The target was a DUF3783 domain-containing protein.

Target sequence: MSMLNNSKAILTYGLNEKETKDFQATGHKVINISNEMASMKVKDILEGLKFEVVSKKNFDEKVVIFSNFPDEELQMMVSIAKVITENPIMAVVTETSKEWQFNYLVEHLIEEREWYRSMQGGKA

Starting binder sequence: SRLERIREEIREVLEDIEEMLRYYRERYPEDRERIERLIEMARELMRNVGSPGAREAIREFIRRVRELHREGDVPFGVPMFMLLMRLAELAKRL

Predicted starting complex, target first:
């Protein structure tokens, strides 16, 4: 059994059934994060644990996070995710962010996106 | 020319990366000194995009930014990831 292929994962939140099936159709492991899981650490979610933890915040966002994908595969996966899902928040799991609660990570990603948009957007 | 347009696109991407690094600098103080060095690298690349060795210098910059992500406390999302991917693609065309 190849341990390397079992370590890749796509963490999803806020996707509808069709979007989820489309990600599953890529052949990669898809871990759906429910609101009850949103306060869990990312590493615990990746290990398959499912604690019902009180969540202080539910997001009205679609989130797709890639774990353990090589850089050359990430370019394709990001392009695919943009086709599957309208305007998703996307990120890569790191050794640092793995220790964060999922909701805390998403809050940081939202702040980053809003900053980037303010830098780019209607100022032109 | 095609080459000059590629150079200009590289400068534009580097400007965006510099702005993102400035944001991270304020948000992640434990990594401030490393981020400041990356900002200086981005500025030097923008000035020297037309020089010999620019392609390799850009590849080294990309590696260093990814090390910030891997070794530092800076989780970045797809905006930075897309900018780095775009920069890598443009560098191939130099």
């Amino acid at each position: 059994m190849s341990m390397l292929n079992n370590s890749k994962a796509i963490l999803t939140y806020g996707l509808n059934e069709k979007e989820t099936k489309d990600f599953q159709a890529t052949g990669h492991k898809v871990i759906n994060i429910s609101n009850e899981m949103a306060s869990m650490k990312v590493k615990d979610i990746l290990e398959g644990l499912k604690f019902e933890v009180v969540s202080k915040k539910n997001f009205d966002e679609k989130v797709v996070i890639f774990s353990n994908f090589p850089d050359e595969e990430l370019q394709m996966m990001v392009s695919i995710a943009k086709v599957i899902t309208e305007n998703p928040i996307m990120a890569v799991v790191t050794e640092t962010s793995k220790e964060w609660q999922f909701n805390y990570l998403v809050e940081h990603l939202i702040e980053e996106r809003e900053w980037y948009r303010s830098m780019q957007g209607g100022k032109a | 020319s095609r080459l000059e347009r590629i150079r200009e696109e590289i400068r534009e991407v580097l400007e965006d990366i510099e702005e993102m690094l400035r944001y991270y600098r304020e948000r992640y103080p434990e990594d401030r000194e490393r981020i400041e060095r990356l900002i200086e690298m981005a500025r030097e690349l923008m000035r020297n995009v037309g020089s010999p060795g620019a392609r390799e210098a850009i590849r080294e910059f990309i590696r260093r930014v990814r090390e910030l992500h891997r070794e530092g406390d800076v989780p970045f999302g797809v905006p930075m990831f897309m900018l780095l991917m775009r920069l890598a693609e443009l560098a191939k065309r130099l």

All structures and binding effects described here were inferred by computation, and none was measured.

Round 1 made the replacement R27S in the binder's first helix, where the arginine formed a salt bridge with target E111. The change was predicted to be deleterious, and the starting design remained the current lead. The variant could not be placed reliably on the target, so there were no new contacts to inspect. Serine is short and uncharged, and probably could not stand in for a long side chain reaching out to a carboxylate.

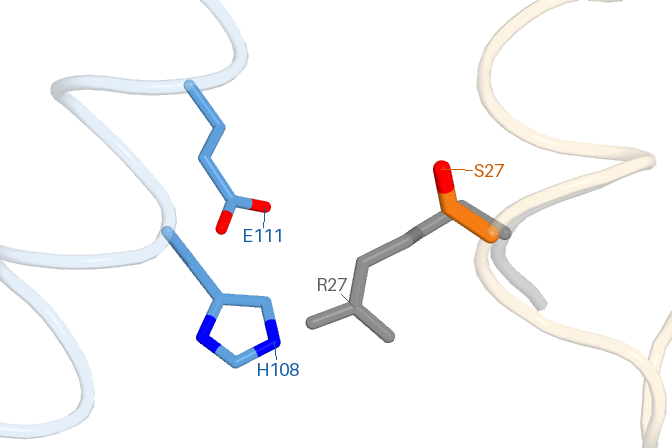
R27S beside target H108 and E111, with the old side chain in gray, the new one in orange and target residues in blue. These views use one predicted model apiece and draw its polar contacts as dashes; only those that persist from model to model count as bonds in the text.

In round 2, P79L replaced a proline in the binder's fourth helix that rested against target Y116. This design ranked lower than the current lead, and its binding mode was uncertain. Proline offers a compact ring that sits well on aromatic side chains, and it also restricts the backbone. Leucine kept the hydrophobic character but may have lost either of those advantages.

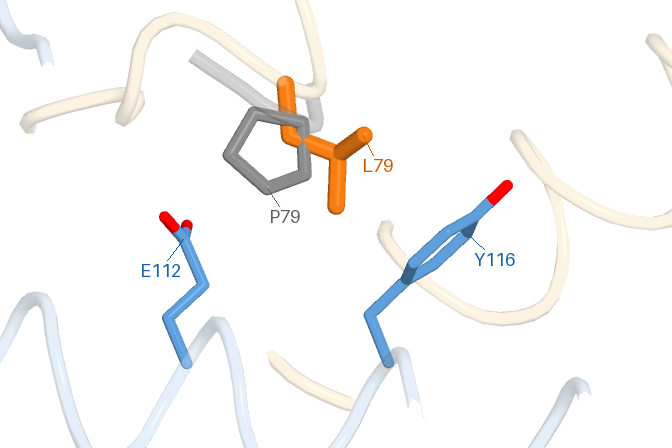
P79L, shown with target E112 and Y116.

Round 3 returned to the arginine paired with target E111, this time with R27M. The result was expected to be a weaker binder, and again no dependable complex emerged. Methionine has much of arginine's length but lacks its charged, hydrogen-bonding tip, which suggested that a long, flexible chain was not enough here.

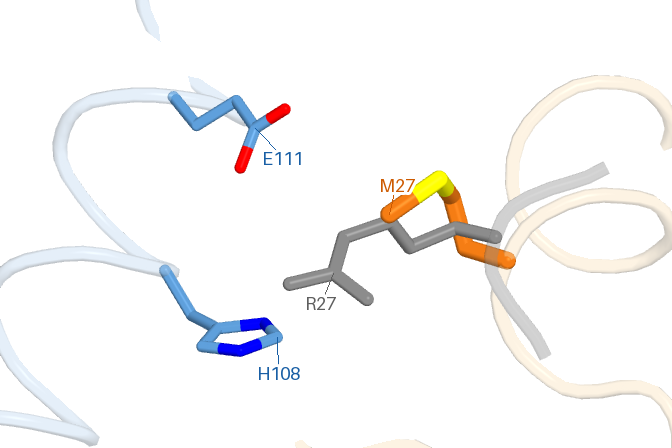
R27M, shown with target H108 and E111.

Round 4 combined two replacements in the first helix, D16A/R27A. Binder D16 lay against target M119, while R27 held the salt bridge to target E111. The pair was predicted to be deleterious and left the binder without a well-defined position. Losing the arginine could have been sufficient, given the earlier rounds, so the effect of D16A itself remained unknown.

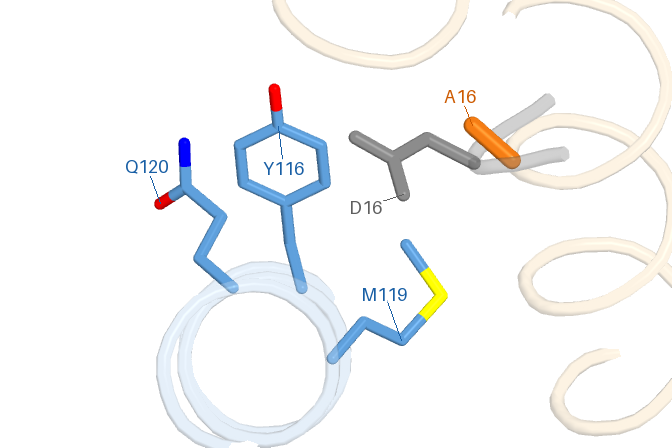
D16A, shown with target Y116, M119 and Q120.

Round 5 tried M20F, at a first-helix methionine packed among target E112, Y116 and M119. The replacement was predicted to be neutral and was not carried forward. The phenylalanine still touched target E112 and Y116 but exchanged M119 for W115. Elsewhere, binder E19 picked up target W115 and binder P75 reached target L105, while binder D16 left target M119. This patch seemed to accommodate either hydrophobic side chain, with one set of contacts traded for another of similar worth.

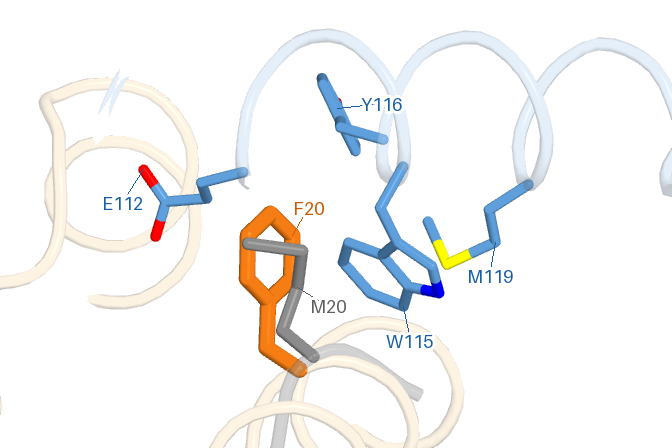
M20F, shown with target E112, W115, Y116 and M119.

Round 6 introduced R27K/E89H, changing both the arginine that bridged to target E111 and a fourth-helix glutamate that only grazed target Q75. The variant ranked lower, with no trustworthy placement on the target. Lysine preserves the positive charge, but it is shorter than arginine and lacks the flat guanidinium group that can engage both oxygens of a carboxylate. That geometry may have mattered, although a cost from E89H could not be excluded.

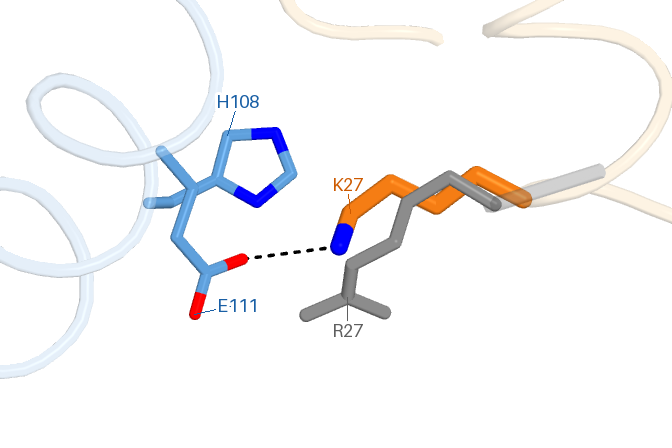
R27K, shown with target H108 and E111.

In round 7, R70E reversed the charge of a residue in the binder's third helix that had no persistent contact with the target. It was predicted to be strongly beneficial, and the variant became the current lead. The backbone of E70 now made a hydrogen bond to target T96. Further hydrogen bonds appeared along the first helix, from the backbone of binder E19 to target W115, and from binder Y23 to target E111 and the backbone of target H108. Since the new local bond used the main chain, the benefit was probably indirect. The changed charge may have let the binder settle differently, but the contacts did not show how.

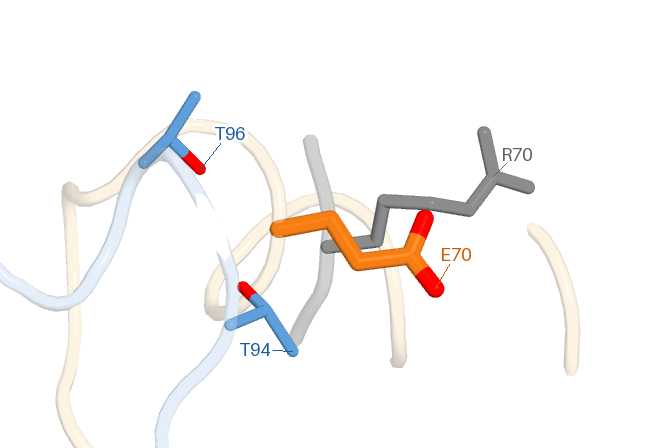
R70E, shown with target T94 and T96.

Round 8, built on the R70E design, placed P75V in the loop between the third and fourth helices. The proline nestled against target W100, L105 and H108, and its backbone hydrogen-bonded to that histidine. The valine variant ranked far lower. It kept the backbone bond and the contacts with target W100 and H108, but touched T96 and S97 in place of L105. Binder G72 gained a backbone bond to target T96, whereas binder Y23 and Y24 lost contacts with target H108, and binder H69 lost its bond to the backbone of target V92. The proline ring probably held the loop in a shape on which neighbouring parts of the interface depended.

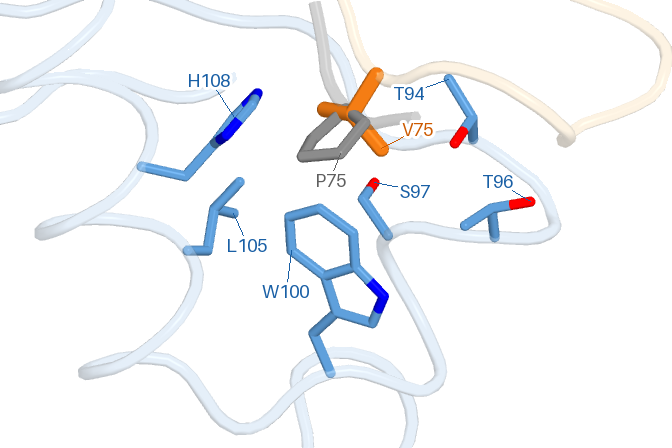
P75V, shown with target T96, S97, W100, L105 and H108.

Round 9 removed a single hydroxyl from the first helix with Y24F. The tyrosine leaned on target H108 and E112 and hydrogen-bonded to the glutamate. This design was expected to be a much weaker binder than the current lead. The phenylalanine barely reached target E112, and binder Y23 lost its bond to the backbone of target H108. Farther away, binder H69 gave up target V92 and S97 for a hydrogen bond to T94. In this design, the hydroxyl seemed to help seat the ring against a polar surface that offered little to a bare phenyl group.

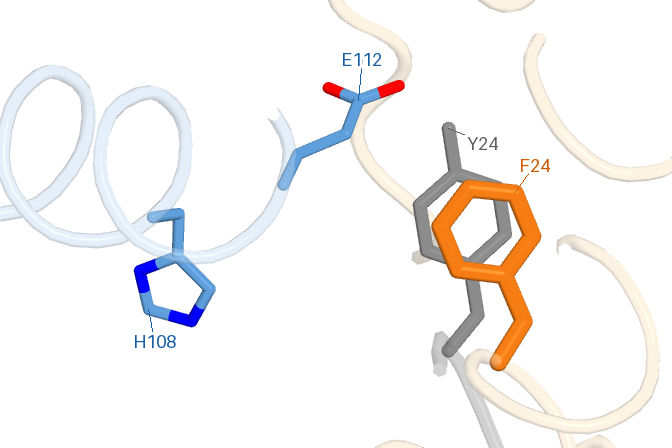
Y24F, shown with target H108 and E112.

Round 10 brought E70P/P75G. Binder E70 had the backbone bond to target T96, and P75 sat against target W100, L105 and H108. The combination was predicted to be strongly deleterious, and no convincing complex could be modelled. Proline removes a backbone amide hydrogen and can distort a helix, while glycine would strip the loop of both packing surface and stiffness. Either replacement could have done the damage.

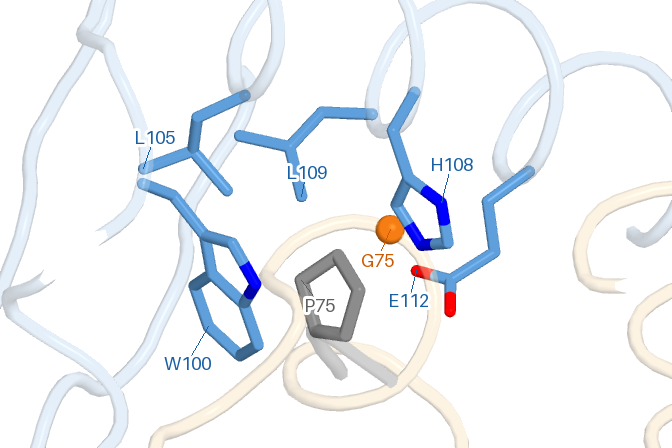
P75G, with the variant overlaid on the earlier design's pose, shown with target W100, L105, H108, L109 and E112.

Round 11 tested P75W, putting the largest aromatic side chain where the proline met target W100, L105 and H108. The design ranked far below the current lead. The tryptophan touched target V93, S97, W100 and L105 and kept the backbone bond to H108, though it no longer packed against that histidine. Binder H69 also lost contact with target S97. These modest differences did not readily explain so large a drop. As with valine, the likeliest reading was that proline's shape and backbone restraint mattered more than hydrophobic bulk.

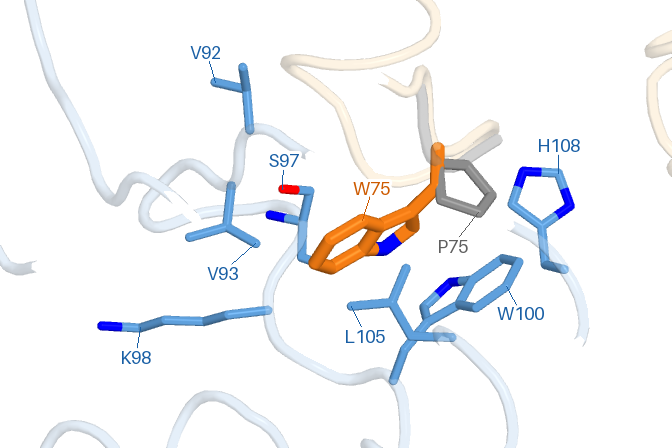
P75W, shown with target V93, S97, W100, L105 and H108.

Round 12 put two lysines into the fourth helix, L83K/A88K. The leucine only brushed target Y116, and the alanine had no lasting partner on the target. Together they were predicted to be beneficial, and both joined R70E in the current lead. K83 remained in marginal contact with target Y116, while K88 formed a salt bridge with target D71. Binder M20 shifted from target E112 to W115, binder R27 gained a hydrogen bond to target H108, and binder P75 reached target Y104. The contact of binder D16 with target M119 and the backbone bond from binder E19 to target W115 disappeared. The new salt bridge was a plausible source of the gain, but neither lysine was tested alone, so the credit belonged to the pair.

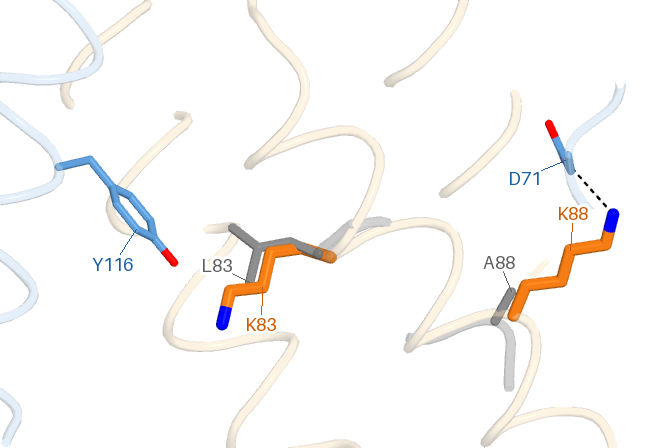
L83K/A88K, shown with target D71 and Y116.

In round 13, Y23W enlarged a first-helix aromatic residue that lay on target E112 and W115. The prediction was for a weaker binder. The tryptophan kept both partners and spread onto target H108 and E111, but binder R27 lost its hydrogen bond to H108. Binder P75 gained a backbone bond to that histidine and lost target Y104. The larger ring may have crowded the place where R27 worked, so that touching more of the target brought no net advantage.

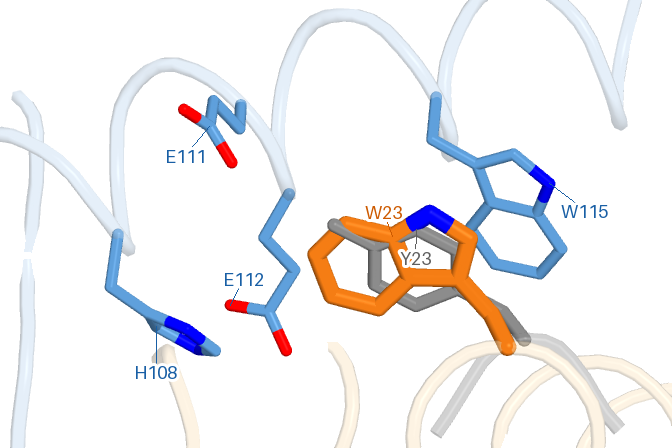
Y23W, shown with target H108, E111, E112 and W115.

Round 14 made D73G, at a binder loop residue with no consistent target contact. This replacement was predicted to be deleterious. The glycine came just within reach of target Y104, and its neighbour, binder G72, lost a backbone hydrogen bond to target W100. Two consecutive glycines probably loosened the loop, which would explain how a residue could matter without engaging the target itself.

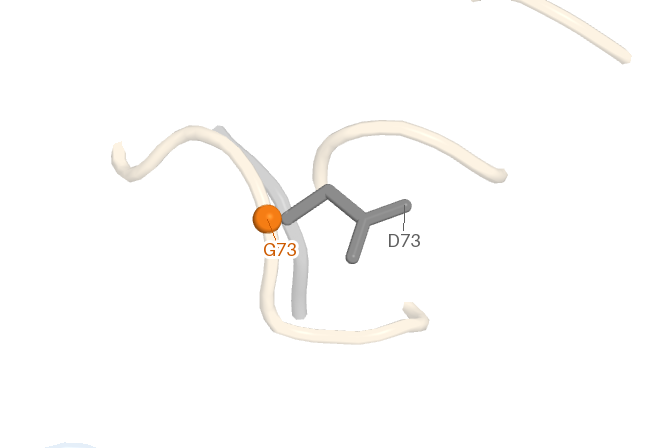
D73G, with no target residue near enough to be drawn.

Round 15 altered the same loop with F76M, where the phenylalanine made only glancing contact with target L109 and E112. The variant ranked higher and became the current lead. M76 packed against V92, in a strand of the target, and the two residues formed a main-chain hydrogen bond. Nearby, the backbone of binder H69 bonded to target T94, while binder E70 rested on T94 and bonded to the backbone of target E95. The slimmer, more flexible methionine probably allowed the loop to lie closer to the strand. In exchange, binder H69 lost its bond to the backbone of target V92, binder D16 its salt bridge with target K123, and binder Y24 its hydrogen bond to target E112. That tyrosine bond had looked important in round 9 but appeared dispensable in this arrangement.

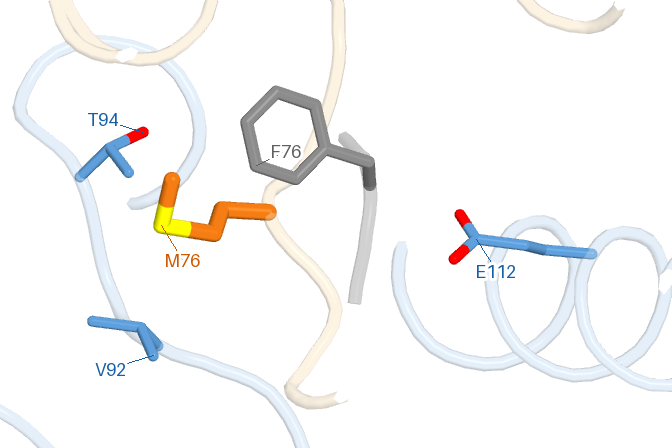
F76M, shown with target V92, T94 and E112.

Round 16 changed two adjacent loop residues, M76A/G77N. The methionine had both side-chain and backbone contact with target V92, and the glycine lightly touched target M90, A91, L109 and E112. The result was expected to be a weaker binder and was set aside. A76 retained the main-chain bond to target V92 but lost the packing. Binder N77 and Y24 each gained a hydrogen bond and packing with target E112, and binder E70 no longer lay close to the like charge of target E95. However, binder F81 lost target V92, and binder K88 lost its salt bridge with target D71. Those losses may have outweighed the new polar contacts, although the two replacements could not be judged separately.

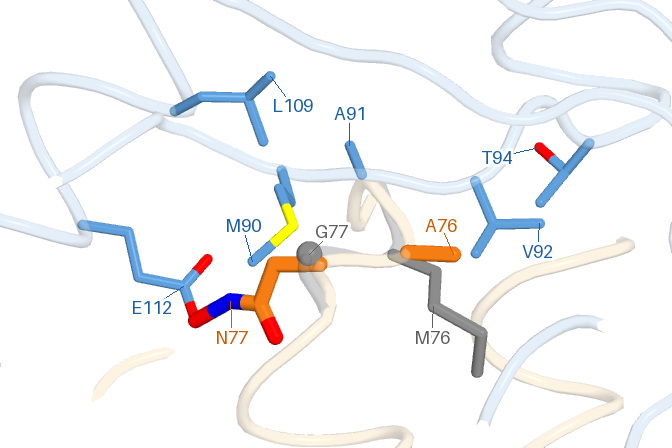
M76A/G77N, shown with target M90, A91, V92, T94, L109 and E112.

The best design overall came from round 15 and carried R70E/F76M/L83K/A88K. It ranked far higher than the starting binder, and its interface was predicted with confidence.

Final binder sequence: SRLERIREEIREVLEDIEEMLRYYRERYPEDRERIERLIEMARELMRNVGSPGAREAIREFIRRVRELHEEGDVPMGVPMFMKLMRLKELAKRL

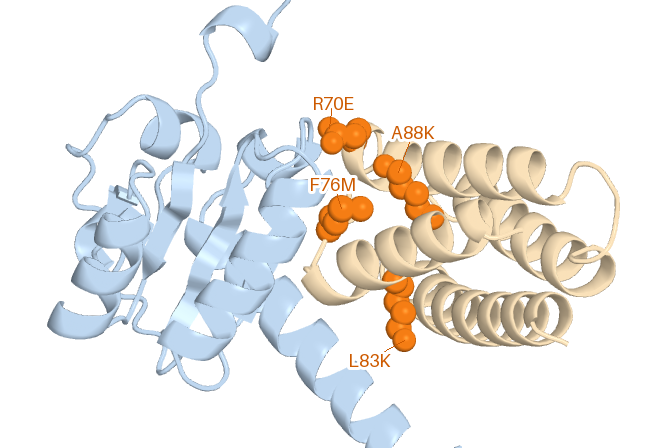
The whole final complex, with the target in pale blue, the binder in pale orange and the side chains that differ from the start as orange spheres.

Taken together, the predictions favored a binder whose first helix met the target's helical face with both charge and packing. That meant arginine at binder position 27 for target E111 and H108, tyrosine at 23 against target E112 and W115, and methionine or phenylalanine at 20. Tyrosine was preferred to phenylalanine at 24 where it was tested. In and around the loop, the predictions favored glutamate at 70 beside target T94, proline at 75 against target W100 and L105, and methionine at 76 for packing and backbone pairing with target V92.

In the fourth helix, binder V78, F81, M82 and M85 covered a patch that included target L74, Q75, V78 and M90, with binder V78 also pairing its backbone with target M90, although these positions were never varied. Target D71 was met by positive charges from binder R66 and K88, the latter favored in combination with K83. The predictions argued against replacing binder R27 or the prolines at 75 and 79, enlarging Y23 to tryptophan, putting glycine at 73, or exchanging M76 and G77 together for alanine and asparagine.